# Designing a minibinder against a lipocalin-like protein

The target is a lipocalin-like domain-containing protein from Saprospirales.

Target sequence: MKNLFFTLLALIAFTTVFSCKKDKNEPNSYEFSYDGNKYKLTSGFLTEYGTNGNGSYDWDVYLTSDGIAKEGFRDLTGKGDFIFLDLNSSSSTGLTTGTYTWSTFRDASTITTGFIGLDYDVDNPNGVPLIPATDGTVTIDINGTETTITFSLIMDSGKTVSGEWKGMLQTL

Starting binder: SRRERRRRAGRAYRERLERGEDPYAALEAFAEALGYSPEQRRRIVDKFREQPDFPKRSPIELRFQFAMALAR

Computed backbone of the complex, before any changes:
Amino acid sequence: MKNLFFTLLALIAFTTVFSCKKDKNEPNSYEFSYDGNKYKLTSGFLTEYGTNGNGSYDWDVYLTSDGIAKEGFRDLTGKGDFIFLDLNSSSSTGLTTGTYTWSTFRDASTITTGFIGLDYDVDNPNGVPLIPATDGTVTIDINGTETTITFSLIMDSGKTVSGEWKGMLQTL
Amino acid sequence: SRRERRRRAGRAYRERLERGEDPYAALEAFAEALGYSPEQRRRIVDKFREQPDFPKRSPIELRFQFAMALAR
């Protein structure tokens, strides 16, 4: 009779509910773009400099390729690509979520310096020059132990650096 | 090694500032310890006169800024 078909359909419907799994949409790697090229970013470092004396706090961020690593206390070593962001937050304990805008004054939620190094030898600074920023913005999003850093800078060359990194910032 | 020289130079620089030495003399000594020539050190110090709050910066940031000051 018809009961056999309903039993089979119920079993099939029960098994199909399990198969749906949304793949993660995170990129395989993070990077910045400059002058038509892309440069991978694998590590992030945070350095504390303390109060600016006006209720803001000076924090430096280094986002680096493979080849650049932490060395000892508050130092980096190696050779690779990187971006440096001189950020001022309202917190004495770290960065804060928000947008940091370019300024010559160290107010909270500002970026006061930035530059990139391309195939730069941190151990031999007489090599390839650094490229400084003259303007830009940085967006910070803190979710637990993970920090997302999105940036768009105008470099002294007139060209734009843009990119994103996500991960756990390592204290320098 | 080069890395050890770099660390010693940075530590010596911070100690000079903590003792109250003239910040520009300390900066020049830091650049000298890193191997910059007398002409390069003059250019570095002259650039940093435009940024008198440099004593707040770490030795690692200053090393990058030395390279930038000479990139022309």

Every structure and outcome here is computed by a prediction model rather than measured, so real binding may differ.

## K56E+R57M+R63E+F64A

What happens when the starting binder, our parent sequence, takes K56E+R57M+R63E+F64A? Predicted binding is weaker. The mutations remove positive charge from a loop and helix 4, along with an aromatic ring. Neither design is placed reliably on the target, so contacts cannot explain the loss.

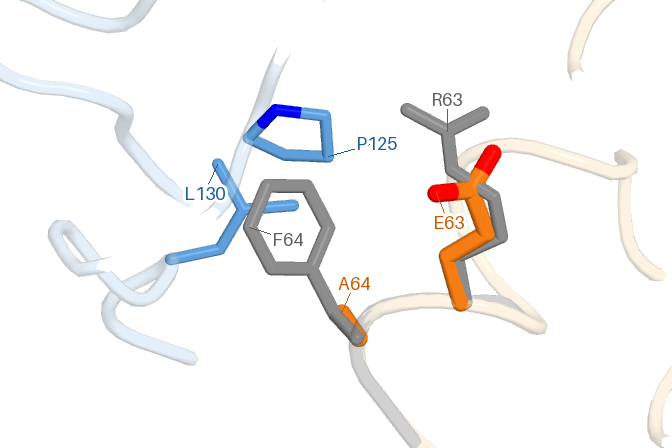
F64A and R63E near target P125 and L130, with the old binder laid onto the new pose, old side chains gray, new ones orange and target residues blue. Each close-up shows one of several predicted models, with close polar atoms joined by dashes; the discussion ignores those that don't recur across predictions.

## R3A+R6L+D22E+Y24P

How does R3A+R6L+D22E+Y24P fare? It is predicted to bind about as well, and the parent sequence stays. A defined pose does emerge: in helix 1, binder A3 rests against target D123, and binder L6 against target D123 and P125. Binder E22 and P24 make no lasting contact.

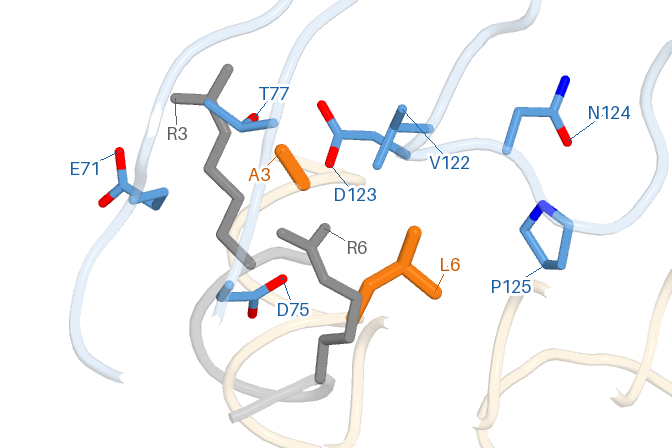
R6L and R3A near target E71, D75, D123 and P125.

## R3N+Y36H+I60F+A67Y

What about R3N+Y36H+I60F+A67Y? The calculation disfavors it. Helix 4 gains bulky rings while helix 1 and a loop also change, but without a dependable pose the cause stays unknown.

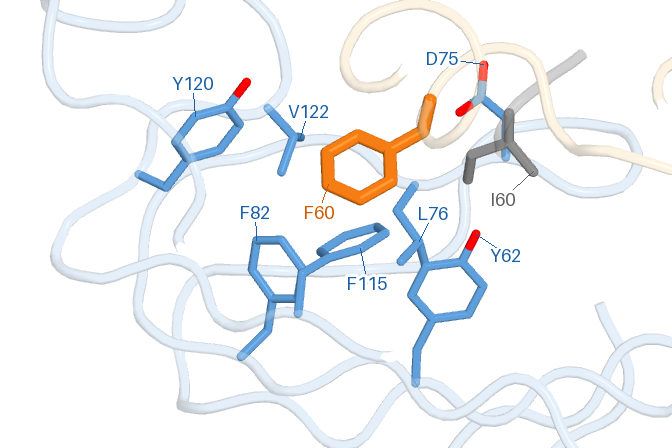
I60F among target Y62, D75, L76 and F82.

## E61V

Does E61V, which removes a charge from helix 4, matter? Predicted binding is essentially unchanged, and the mutation is not kept. The model now settles on a pose, with binder V61 against target F84, but this nonpolar contact brings no clear advantage.

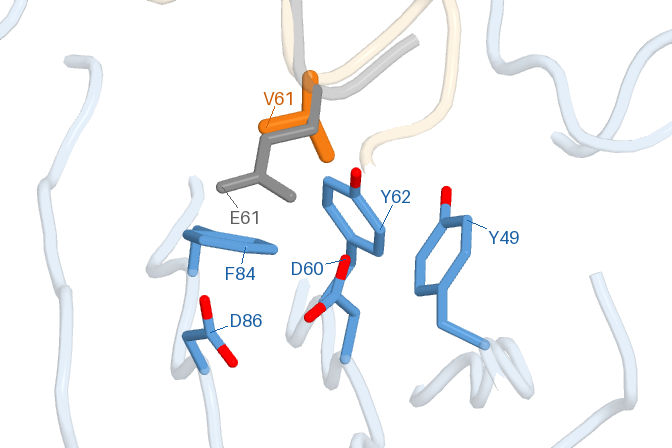
E61V near target Y49, D60, F84 and D86.

## R6Y+Y36F+K56D+M68Q

Where does R6Y+Y36F+K56D+M68Q lead? This design is predicted to bind worse. The mutations span helix 1, the loops and helix 4, and there are no trustworthy contacts to compare before or after.

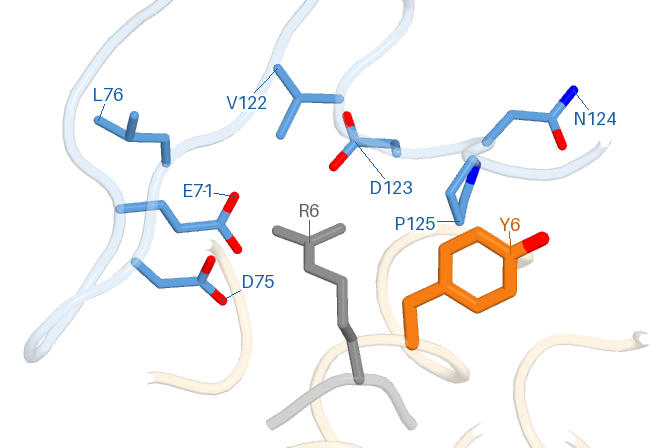
R6Y near target E71, D75 and D123.

## I60H

What does I60H do in helix 4? The calculation is indifferent to it. Trading a branched hydrocarbon for a polar ring leaves the binder's placement uncertain, and isoleucine stays.

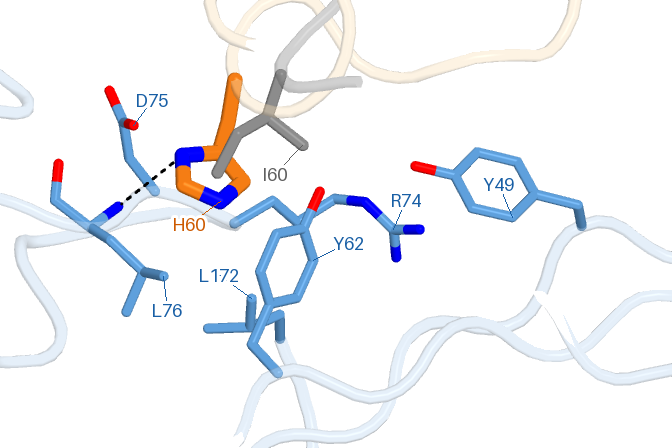
I60H among target Y62, R74, D75 and L76.

## K56S+S58Q+I60H+F64S

And if that histidine comes as part of K56S+S58Q+I60H+F64S? The combination is computed to be unfavorable. Since I60H alone is neutral, the loop mutations or the loss of binder F64 may be responsible, though neither pose is certain enough to tell.

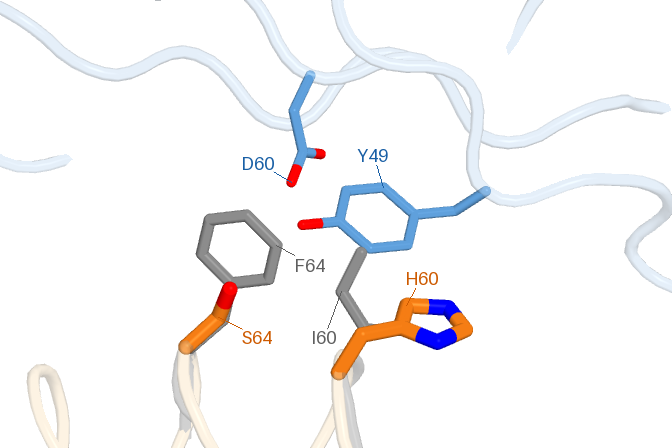
F64S and I60H near target Y49 and D60, with the old binder laid onto the new pose.

## I60L

What follows from I60L, which swaps one isomer for another? Predicted binding is far stronger, and this becomes the parent sequence. Where the isoleucine design has no settled position, binder L60 nestles against target Y62, D75 and L76. The two side chains are similarly hydrophobic, so shape probably decides: leucine branches farther from the backbone, which may suit both this pocket and the helix.

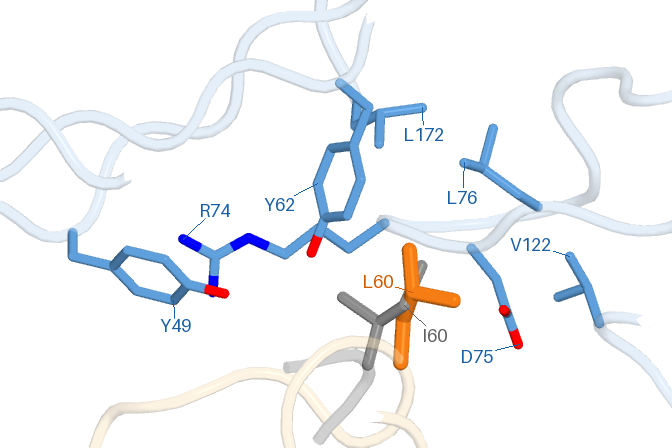
I60L among target Y49, Y62, D75 and L76.

## M68L

With L60 in place, how does M68L do farther along helix 4? It is favored by the calculation and carried forward. Leucine touches the same target residues as methionine, F115, L130 and P132, and being less flexible may settle onto this nonpolar patch at lower cost. Elsewhere, binder R3 gains a hydrogen bond to target T77.

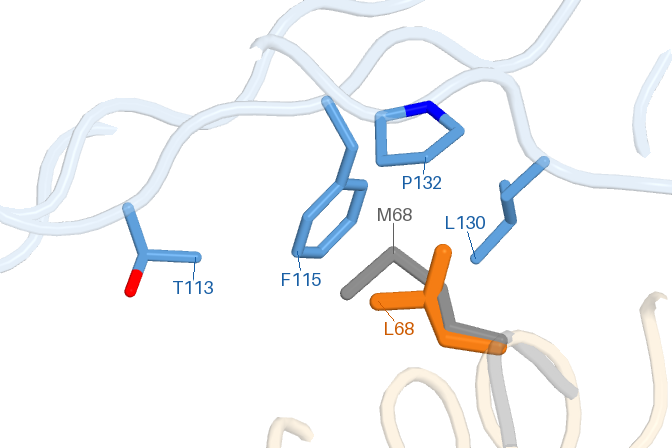
M68L beside target F115, L130 and P132.

## R63Q

What comes of neutralizing a helix 4 arginine with R63Q? Predicted binding holds about level, so R63 stays. Its salt bridge to target D75 gives way to a hydrogen bond with the backbone of target V122. Binder R6 loses its salt bridge to target E71, and binder F64 leaves target V122, while binder R6 and R7 gain hydrogen bonds to the target backbone. These shifts may roughly cancel.

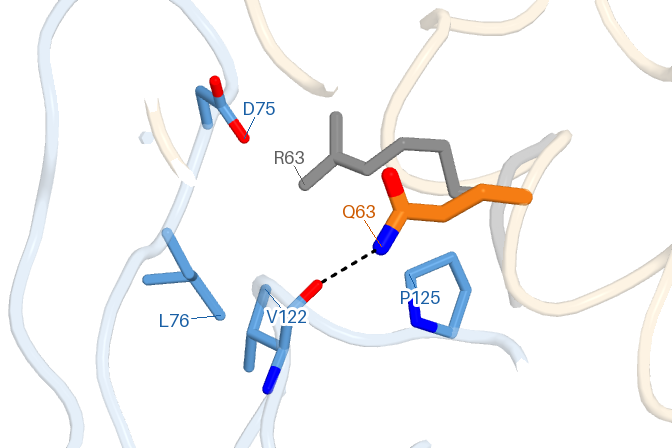
R63Q near target D75, L76 and V122.

## L60R

How does the target receive L60R? The design is predicted to bind worse. Arginine still lies against target D75 and L76, and forms hydrogen bonds to target T47, Y62 and the R74 backbone. However, binder R2, R3 and S58 lose contacts with target N124, D123 and Y49, respectively. The new bonds apparently cannot make up for leucine's fit.

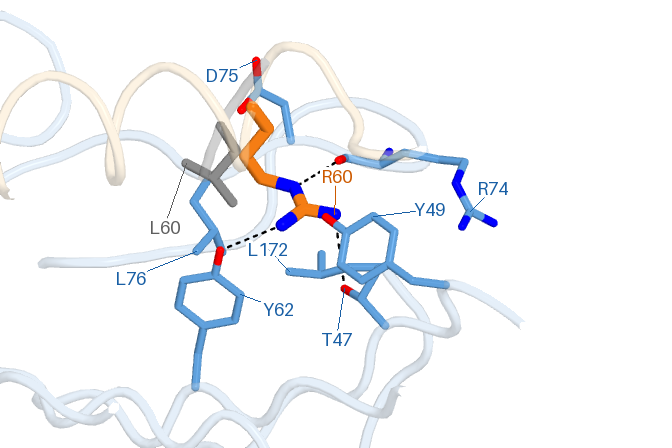
L60R among target T47, Y62, R74, D75 and L76.

## Q65K

Does adding a charge to helix 4 through Q65K change anything? The computed effect is neutral, and the parent sequence stands. Binder Q65 only grazes target T113 and F115, and lysine finds no steady partner, suggesting a peripheral position. Binder R3 meanwhile trades packing against target D123 for a salt bridge with it.

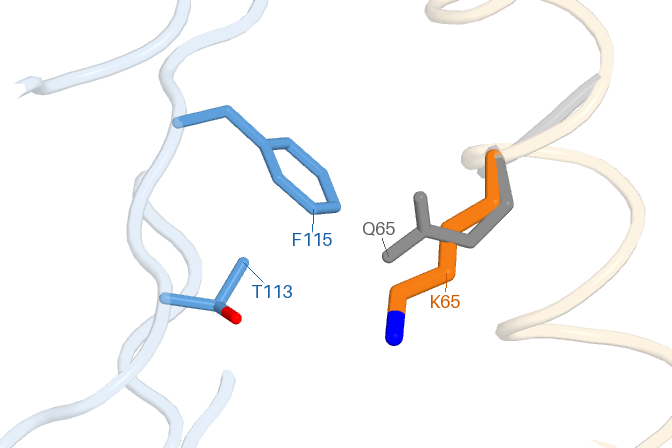
Q65K near target T113 and F115.

## D53Y+L60N+Q65N+L68F

What should we expect of D53Y+L60N+Q65N+L68F? Predicted binding is far weaker. Binder N60 gives up leucine's contacts with target Y62 and L76, lying against target R74 and D75 and hydrogen bonding to the F73 backbone. Binder F68 reaches target F84 but leaves P132, while binder Y53 and N65 hold no contact. Lost hydrophobic packing at position 60 is a plausible cause, but is not isolated here.

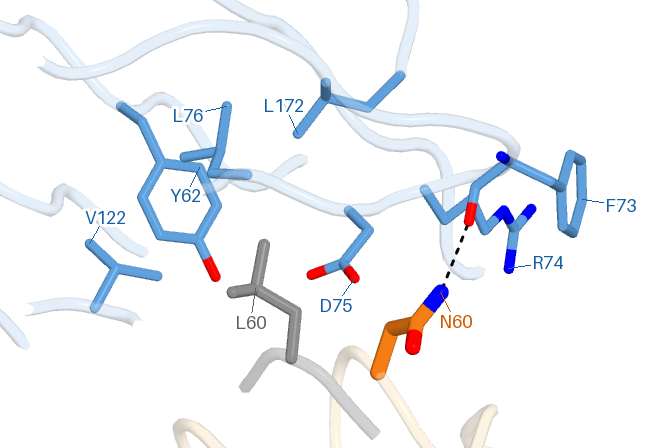
L60N among target Y62, F73, R74, D75 and L76.

## L68Q

What if the only mutation is L68Q? The calculation strongly disfavors it. Leucine covers target F115, L130 and P132, whereas glutamine merely brushes P132. Methionine also covers this patch, so the likely problem is a polar amide facing a greasy surface.

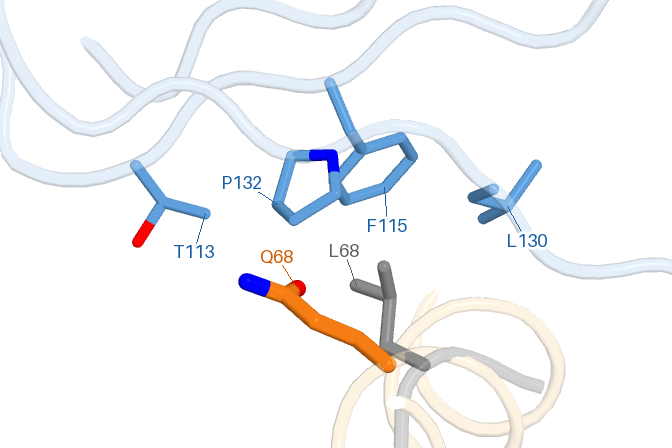
L68Q beside target F115, L130 and P132.

## R11A+E28D+F66M+A71L

How does R11A+E28D+F66M+A71L compare? It is predicted to bind better, and all four mutations join the parent sequence. None of these positions touches the target steadily beforehand, and afterward only binder L71 does, against target P132. Binder Y36 also meets target P125, and binder R63 hydrogen bonds to the backbone of target V122. L71 may extend the nonpolar contact made by L68, but the other mutations could contribute by adjusting the binder's fold.

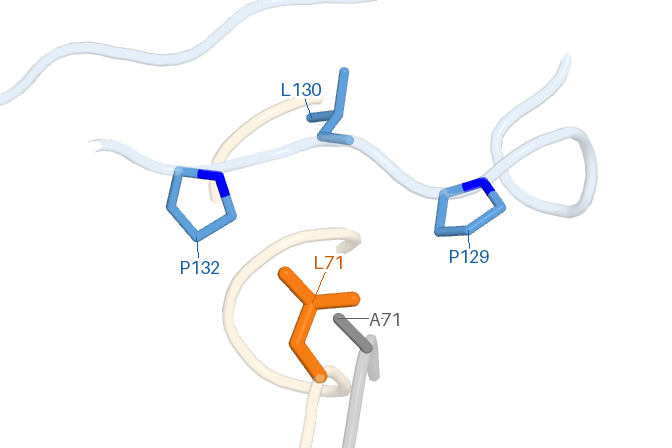
A71L near target P129, L130 and P132.

## R57Y+F64W+Q65F+L68F

What do the aromatic side chains of R57Y+F64W+Q65F+L68F bring? They are computed to be highly unfavorable. Binder Y57 loses arginine's salt bridge to target D58 and its contact with target Y49. Binder W64 keeps target Y62 and F115 and adds F84, but abandons F82, Y120, V122 and L130. Binder F68 retains only target F115. The larger rings may fit poorly, though their effect cannot be separated from the lost salt bridge.

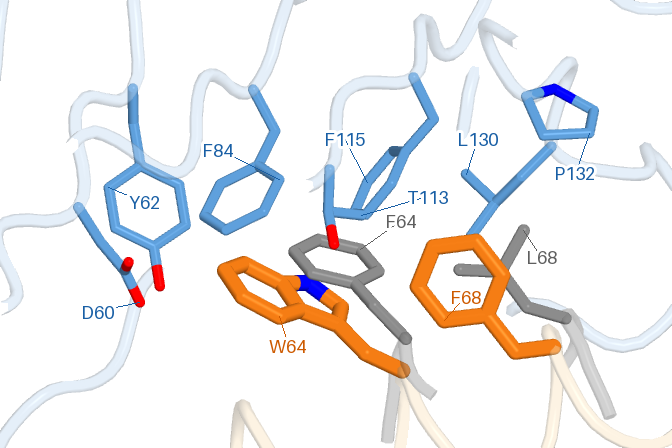
F64W and L68F among target Y62, F84, F115 and L130.

## R6L

What does R6L do on its own in helix 1? Predicted binding hardly moves, and arginine is retained. Leucine stays against target D123 but forfeits the salt bridges to target E71, D75 and D123, and binder Y36 and R63 lose their recently gained contacts. Binder R3 shifts to pair with target D75, which may compensate.

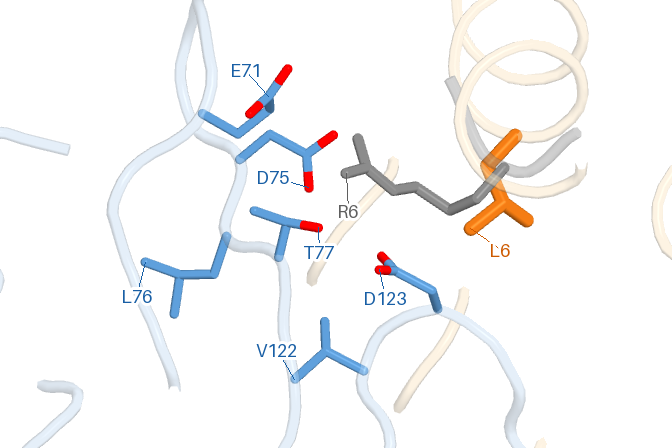
R6L near target E71, D75, T77 and D123.

## What this target wants from a binder

The best design carries R11A+E28D+I60L+F66M+M68L+A71L and is predicted to bind far better than the start, with a confidently modelled interface.

Its sequence: SRRERRRRAGAAYRERLERGEDPYAALDAFAEALGYSPEQRRRIVDKFREQPDFPKRSPLELRFQMALALLR

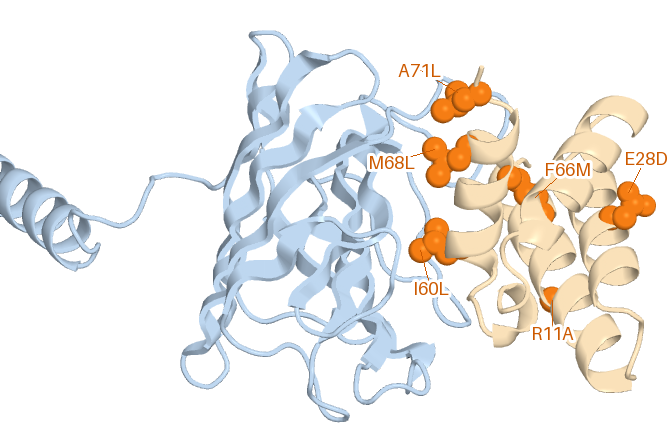
The whole final complex, with the target pale blue, the binder pale orange and side chains that differ from the start as orange spheres.

The predictions favor a closely fitted hydrophobic face on helix 4. Binder position 60 does best with leucine against target Y62, D75 and L76. Position 68 also prefers leucine, against target F115, L130 and P132, and binder L71 adjoins that patch. Between the two positions, binder F64 spans target Y62, F82, F115, Y120, V122 and L130. Every design replacing it is disfavored, although none changes it alone.

Polar contacts surround this core. Binder R57 pairs with target D58, binder S58 and E61 hydrogen bond to target Y49, and binder R3, R6 and R63 meet the acidic target patch of E71, D75 and D123. Arginine suits that patch, yet either R6 or R63 can be replaced with little predicted change.

The calculation argues against isoleucine or arginine at binder position 60 and glutamine at 68. Less certainly, since they come with other mutations, it disfavors asparagine at 60, bulkier rings at 64 and 68, and the loss of R57. On this target, nonpolar fit appears to count for more than added hydrogen bonds.